# Mutating a minibinder against a murein endopeptidase

The target is the penicillin-insensitive murein endopeptidase of Pseudoduganella, or possibly one domain of it.

Target sequence: MEPLSQLQPHDSRSYFMLPQAPEEAGYYVHGTPPNGGGQYAHPAMMTMILFVEREWANIDHRKFGVGNISLANGPEYKKHESHKNGLQVDIRPIRKDGRREAVYWYQADDYDQVATGKLIALFHAYPGVHRILFNDKHASPFVTPFKDHDHHFHVELTV

Starting binder: MVFPALNARKKDLGKPLSEEEIEKLKKEVEEIAKKNKVEILDMMVSKNSVSMAVEAESKEKLEKMLEELEELFDKKAGMELVRVIYYQ

The two are predicted to dock like this:
């Protein structure tokens, strides 16, 4: 097995940037800043995403989109109060066509509700998942609707 | 300091681990990590996969642990390592 490496700026919390979509990963990355600048993760968040992507790749060929987690150095870069501790992540719902783009849950011709529900269940299965915010209540029994959560779902861990 | 994030997956999805096998595998992974002085920061062992984040003092200690884990996963879990990710 060949090890992979990833260059990254120093993070004062000793968090590490999520691997930027290795070829065989079940996820792709997006977000701002580009190149993983908003994807610094607590070890538990890192492990959860790796668990979910491996389980997801076993059941579906489409990749899910991973967005923002945390900036390097967390609170030092002024941010929305959420996404400061590396324990919250935004995930894009699954598109029927598998394109690596956002989709709104109400775009019924493009949004795959069943697949998104399966993906949400995988995140929910990870120990320590506190809540999952998403406005499509019919996708999963594990979500709580919350404003502006129409084209991503938000997963929060406690440790 | 070396920070691998790693996955292993079942070679045959028709032969998932039982709950008893999962618990045994967790303990064996923990024993191998301790033996090689590699700290497990977080770990998930499921019926079809293992995911973990670790911290090692050196690449040498990490590589020794990975050799033992590869054998353990292959011989006792029917799994192969899929991904090992170093951070420097």
């Amino acid at each position: 097995m060949e090890p992979l490496s990833q260059l990254q700026p120093h993070d004062s919390r000793s968090y590490f940037m999520l691997p930027q979509a290795p070829e065989e990963a079940g996820y792709y990355v997006h977000g701002t800043p580009p190149n993983g600048g908003g994807q610094y993760a607590h070890p538990a968040m890192m492990t959860m995403i790796l668990f979910v992507e491996r389980e997801w790749a076993n059941i579906d060929h489409r990749k899910f989109g991973v967005g923002n987690i945390s900036l390097a150095n967390g609170p030092e870069y002024k941010k929305h109060e959420s996404h400061k501790n590396g324990l919250q992540v935004d995930i894009r719902p699954i598109r029927k066509d598998g394109r690596r783009e956002a989709v709104y849950w109400y775009q019924a011709d493009d949004y795959d509700q069943v697949a998104t529900g399966k993906l949400i269940a995988l995140f929910h299965a990870y120990p320590g998942v506190h809540r999952i915010l998403f406005n499509d209540k019919h996708a999963s029994p594990f979500v709580t609707p919350f404003k502006d959560h129409d084209h991503h779902f938000h997963v929060e861990l406690t440790v | 300091m070396v920070f691998p994030a790693l996955n292993a997956r079942k070679k045959d999805l028709g032969k998932p681990l039982s709950e008893e096998e999962i618990e045994k595998l967790k303990k064996e992974v923990e024993e191998i990590a301790k033996k090689n002085k590699v700290e497990i920061l977080d770990m998930m062992v499921s019926k079809n996969s293992v995911s973990m984040a670790v911290e090692a003092e050196s690449k040498e200690k990490l590589e020794k642990m990975l050799e033992e884990l590869e054998e353990l996963f292959d011989k006792k879990a029917g799994m192969e390592l899929v991904r090992v990710i170093y951070y420097q």

Every structure and binding effect described here is predicted by computation, not measured.

## Around target N58, F16 and T47

Trial 1. What does N48R do in a binder loop?

Result: Predicted binding is weaker, so the starting design remains the parent for the next mutation. N48 only grazes target E55 and N58, whereas arginine rests against N58. However, binder N7 and S51 lose their hydrogen bonds to the backbone of target L50, which may outweigh that gain.

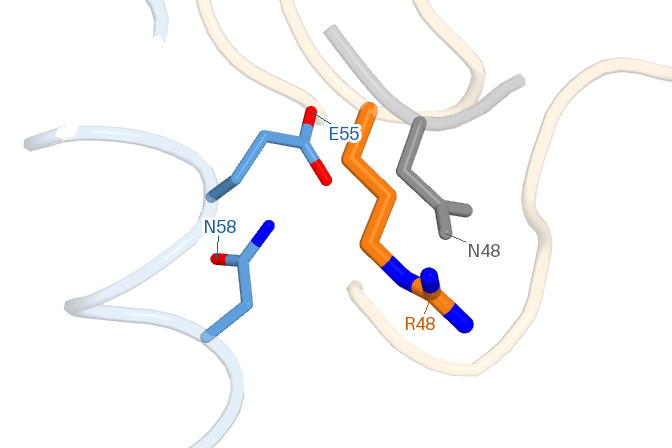
N48R beside target E55 and N58, with the old side chain gray, the new one orange and target residues blue. In every panel, a dashed line is a polar contact in that particular model; only those that persist from model to model count as bonds in the text.

Trial 2. How does F3L fare in the binder's first strand?

Result: It is expected to reduce affinity and is dropped. Both side chains meet target F16, and binder N7 gains contact with target R54. An aromatic ring may simply suit F16 better than the smaller leucine does.

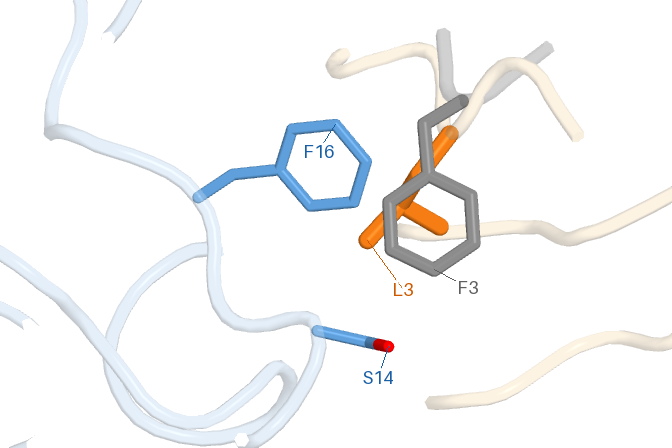
F3L with target S14 and F16.

Trial 3. What follows from M52H in the third strand?

Result: Predicted binding weakens, and M52 stays. Either residue merely brushes target T47, but binder S51 loses its hydrogen bond to the target L50 backbone. The effect may be indirect, with a more polar residue unsettling the strand.

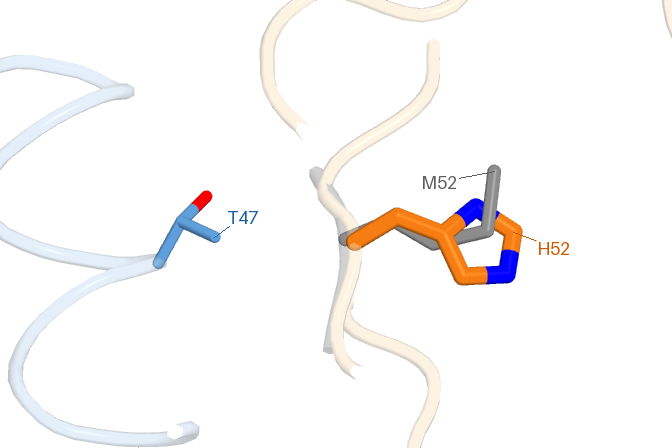
M52H near target T47.

Trial 4. And S51E, one position earlier?

Result: This mutation is predicted to be damaging and is not kept. Serine lies against target L50 and F51 and hydrogen-bonds to their backbone. Glutamate still touches both and reaches target T47, but forms neither bond, and binder N7 loses its bond to L50. A long, charged side chain probably fits this greasy helix surface poorly.

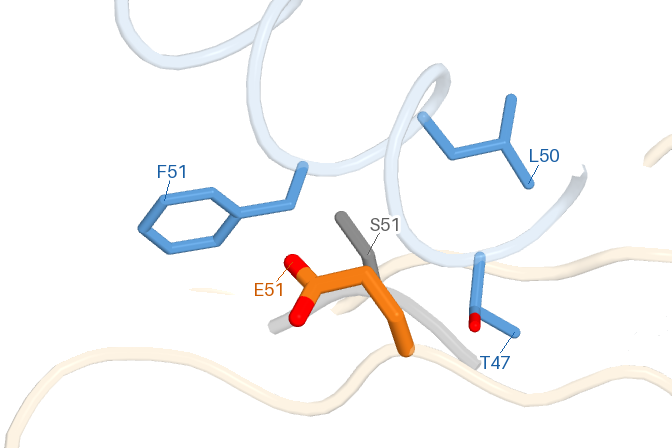
S51E with target T47, L50 and F51.

Trial 5. What is the effect of A53M on the same strand?

Result: Predicted binding is stronger, and this variant becomes the parent. Alanine reaches only target P43, while methionine also meets F16 and M46. Filling this hydrophobic space seems to outweigh the loss of binder S51's hydrogen bond to target L50.

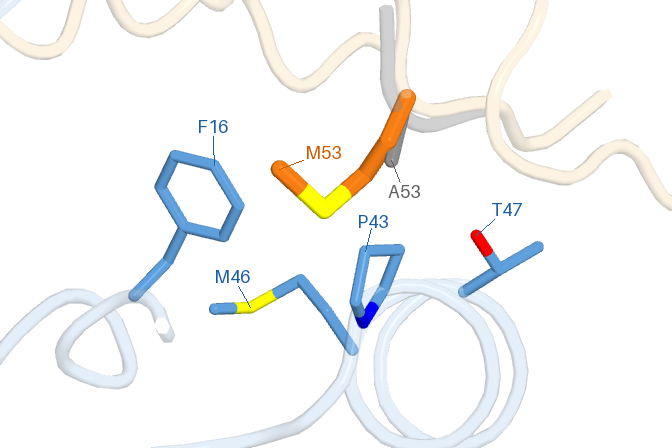
A53M among target F16, P43, M46 and T47.

## The binder's first, third and fourth strands

Trial 6. How does the fourth strand respond to Y87R?

Result: The mutation is expected to reduce affinity sharply, so Y87 stays. Tyrosine sits against target Q6 and F16 and hydrogen-bonds to the backbone of M17. Arginine retains only the F16 contact, suggesting that the ring and its hydroxyl anchor this strand.

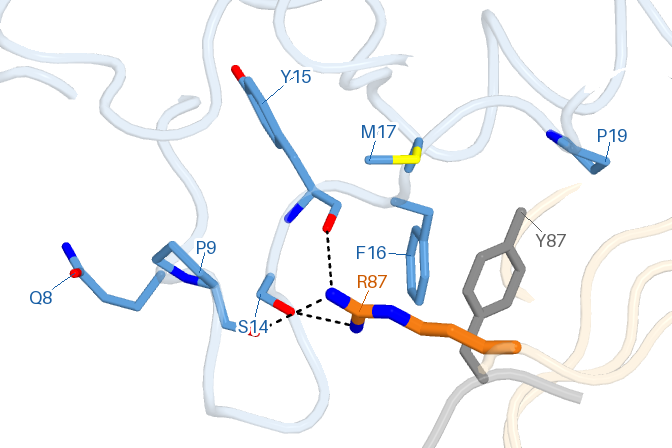
Y87R with target residues including Q8, F16, M17 and P19.

Trial 7. What comes of P4L in the first strand?

Result: It is predicted to be advantageous and joins the parent. Neither residue touches the target consistently, so direct contacts do not explain the gain. Binder N7 acquires a hydrogen bond to target E53, while binder I85 leaves target L4. Removing proline frees a backbone NH and may let the strand settle better.

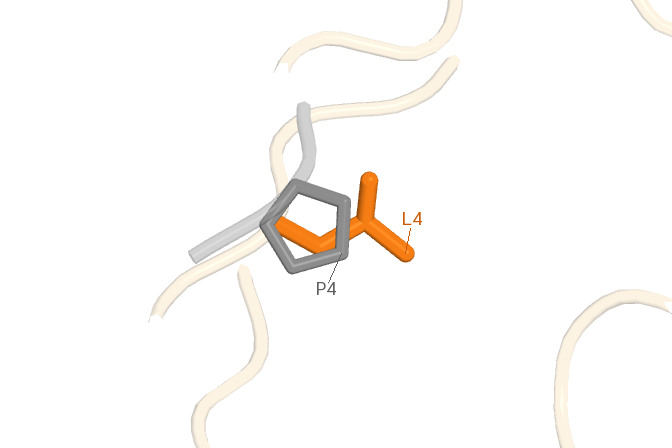
P4L, with no target residue close enough to be drawn.

Trial 8. What happens with S51A?

Result: Predicted binding is stronger, and A51 is carried forward. Alanine keeps the contacts with target L50 and F51 but gives up serine's hydrogen bond to the F51 backbone. Elsewhere, binder R83 gains a salt bridge to target E24. A small nonpolar group apparently suits this spot better than a hydroxyl does.

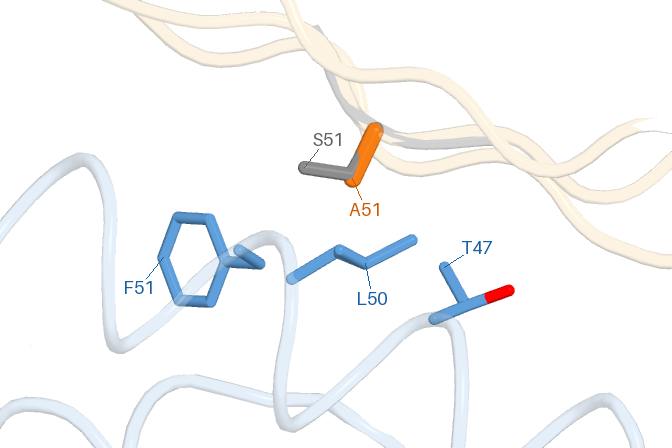
S51A with target T47, L50 and F51.

Trial 9. How does L81M fare in the fourth strand?

Result: Predicted binding is about the same, and the parent stands. Both side chains scarcely reach target M1. Binder R83 loses its salt bridges to target E24 and E53, which suggests that they contribute little.

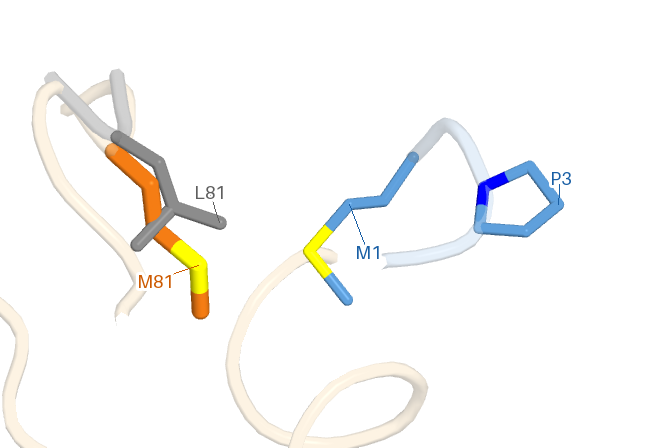
L81M near target M1 and P3.

Trial 10. What does M53T do in the third strand?

Result: It is expected to enhance affinity, giving a new parent. Methionine lies against target F16, P43 and M46. Threonine keeps F16 and M46, adds T47, and hydrogen-bonds to both T47 and the P43 backbone. Its methyl group can serve the hydrophobic neighbors while its hydroxyl finds polar partners, a likely reason for the gain.

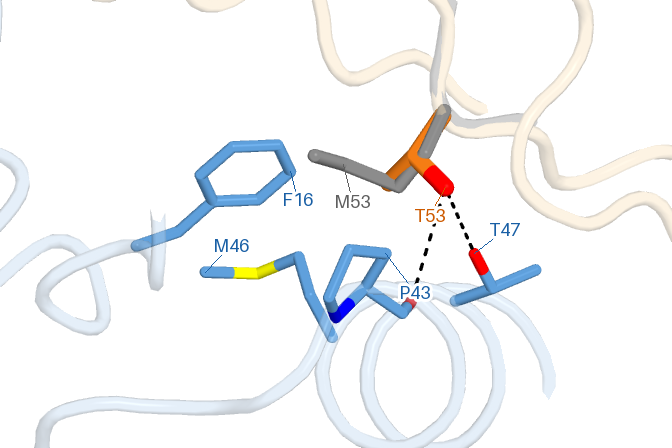
M53T among target F16, P43, M46 and T47.

## The interface rim and the target helix at T47

Trial 11. What is the effect of K59R in the binder's second helix?

Result: The mutation is predicted to be neutral and is not adopted. Lysine has no lasting target contact, and arginine only skims target S5. Exchanging positive side chains so far from the center seems to matter little.

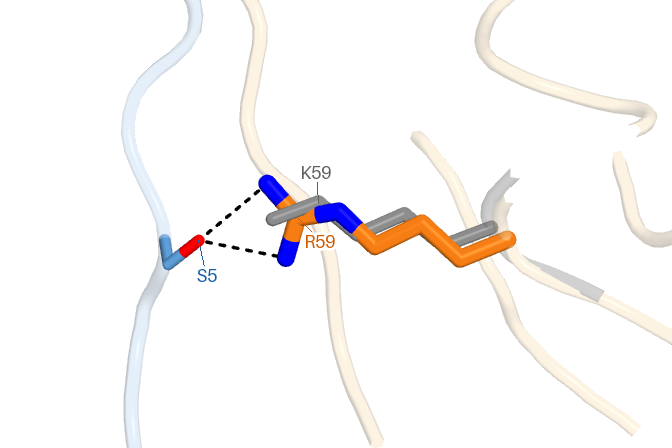
K59R near target S5.

Trial 12. What about M43N in the second strand?

Result: Expected affinity hardly moves, so M43 remains. Methionine grazes target T47, and asparagine grazes T47 and Y126. Binder Y87 loses contact with target P9 and H10 at no evident cost.

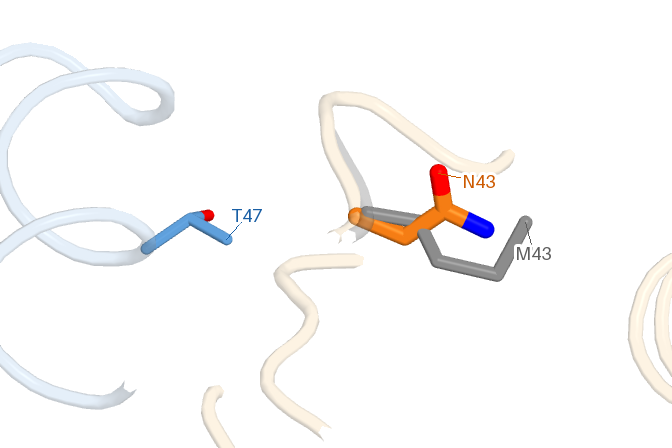
M43N near target T47.

Trial 13. How does A51K fare?

Result: It is predicted to be severely damaging and is discarded. Alanine fits against target L50 and F51, but the lysine variant yields no reliable model of the complex, so its contacts are unknown. Together with S51E, this suggests that long side chains of either charge are unwelcome here.

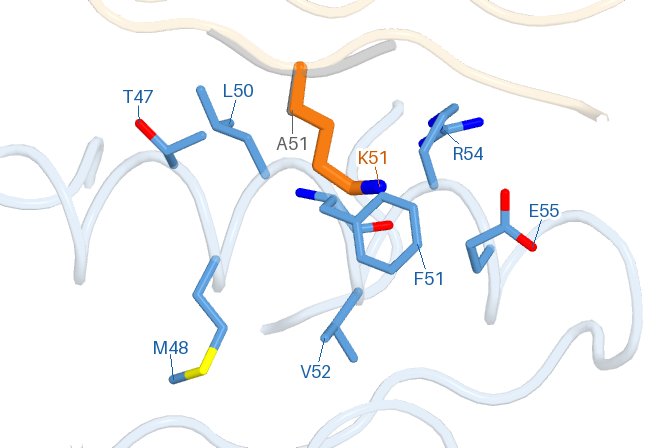
A51K laid onto the parent's pose, with target residues including L50, F51, R54 and E55.

Trial 14. What does L13N do in a binder loop?

Result: Predicted binding is essentially unchanged, and the parent is retained. Leucine rests on target N58, while asparagine makes no persistent contact. Binder R9 and S49 also leave target R54, so these contacts appear dispensable.

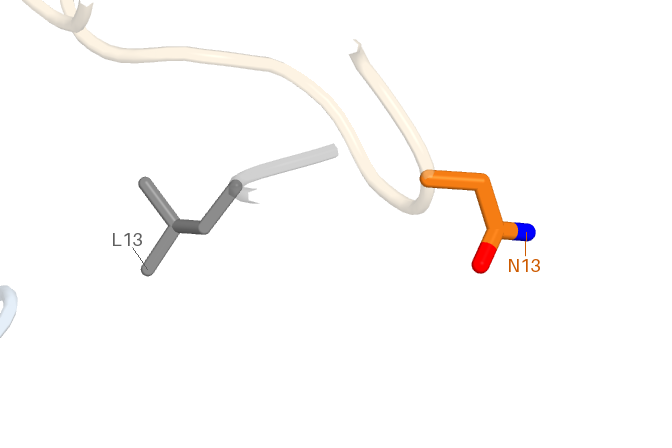
L13N, with the old binder laid onto the new pose and no target residue close enough to be drawn.

Trial 15. What follows from M52N?

Result: Predicted binding is much weaker, so M52 is kept. Like methionine, asparagine hardly touches target T47, yet the first strand's contacts shift. Binder F3 leaves target H10, S14 and F16, while binder V2 meets F16 and binder L4 meets target P19 and M46. Given M52H as well, methionine may be supporting the binder's own fold.

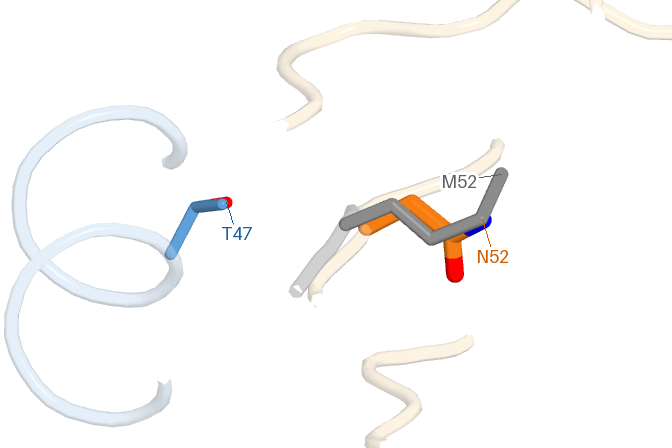
M52N near target T47.

Trial 16. How does T53L compare with the parent?

Result: It is expected to reduce affinity greatly and is set aside. Leucine touches target F16 and P43, but loses threonine's contacts with M46 and T47 and its hydrogen bonds. Since methionine improves on alanine here, bulk alone is an unlikely explanation. Leucine probably lacks both methionine's flexible reach and threonine's polar fit.

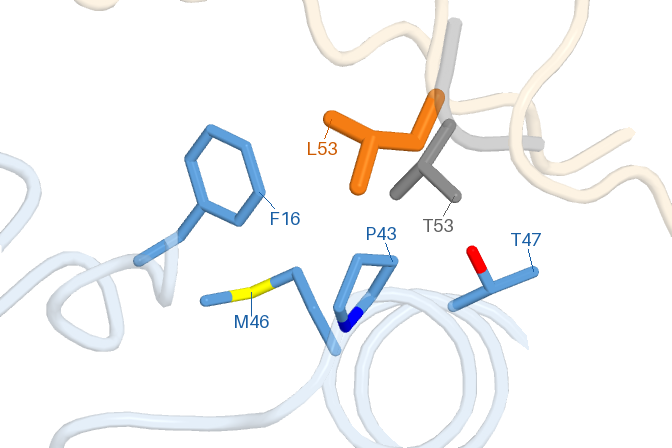
T53L among target F16, P43, M46 and T47.

Trial 17. What is the effect of L13A?

Result: The mutation is predicted to be tolerated, with no clear gain, and L13 stays. Alanine gives up the contact with target N58, as asparagine does, again suggesting that this contact adds little.

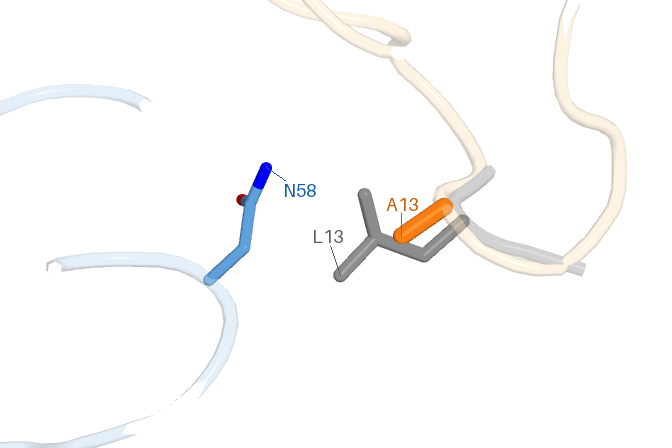
L13A near target N58.

## What the target wants from a binder

The best design is the parent from trial 10, which carries P4L, S51A and A53T (reached by way of methionine). Its predicted binding is much stronger than the starting design's, and its interface is modelled with confidence.

Final binder: MVFLALNARKKDLGKPLSEEEIEKLKKEVEEIAKKNKVEILDMMVSKNSVAMTVEAESKEKLEKMLEELEELFDKKAGMELVRVIYYQ

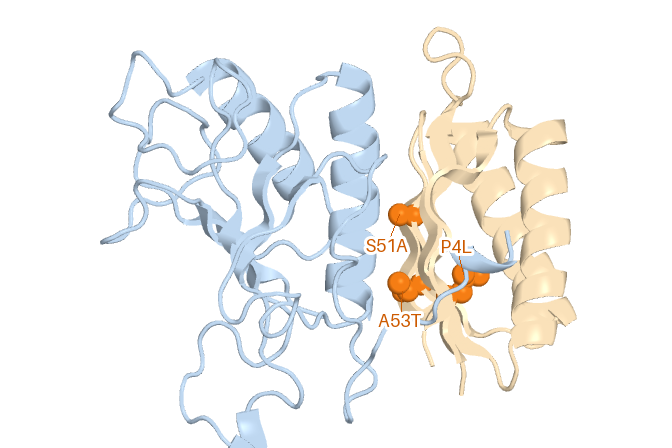
The final complex, with the target pale blue, the binder pale orange and side chains that differ from the start as orange spheres.

The predictions favor a close fit between the binder's third strand and the target helix that runs through P43, M46, T47, L50 and F51. Binder position 51 does best with a small nonpolar side chain, alanine. Position 53 does best with threonine, which combines hydrophobic contact with hydrogen bonds to target P43 and T47.

Around target F16, the predictions favor aromatic residues at binder positions 3 and 87, with Y87 also bonding to the target M17 backbone. Leucine is preferred to proline at binder position 4, and methionine to histidine or asparagine at 52, both probably for indirect reasons. Binder N7, D42, M44, S46 and S49 also contact the target in the model, but no trial mutates them.

The substitutions to avoid, by these predictions, are long charged residues at binder position 51, polar ones at 52, leucine at 3 or 53, and arginine at 48 or 87. Binder positions 13, 43, 59 and 81 accept the mutations tried with little predicted effect.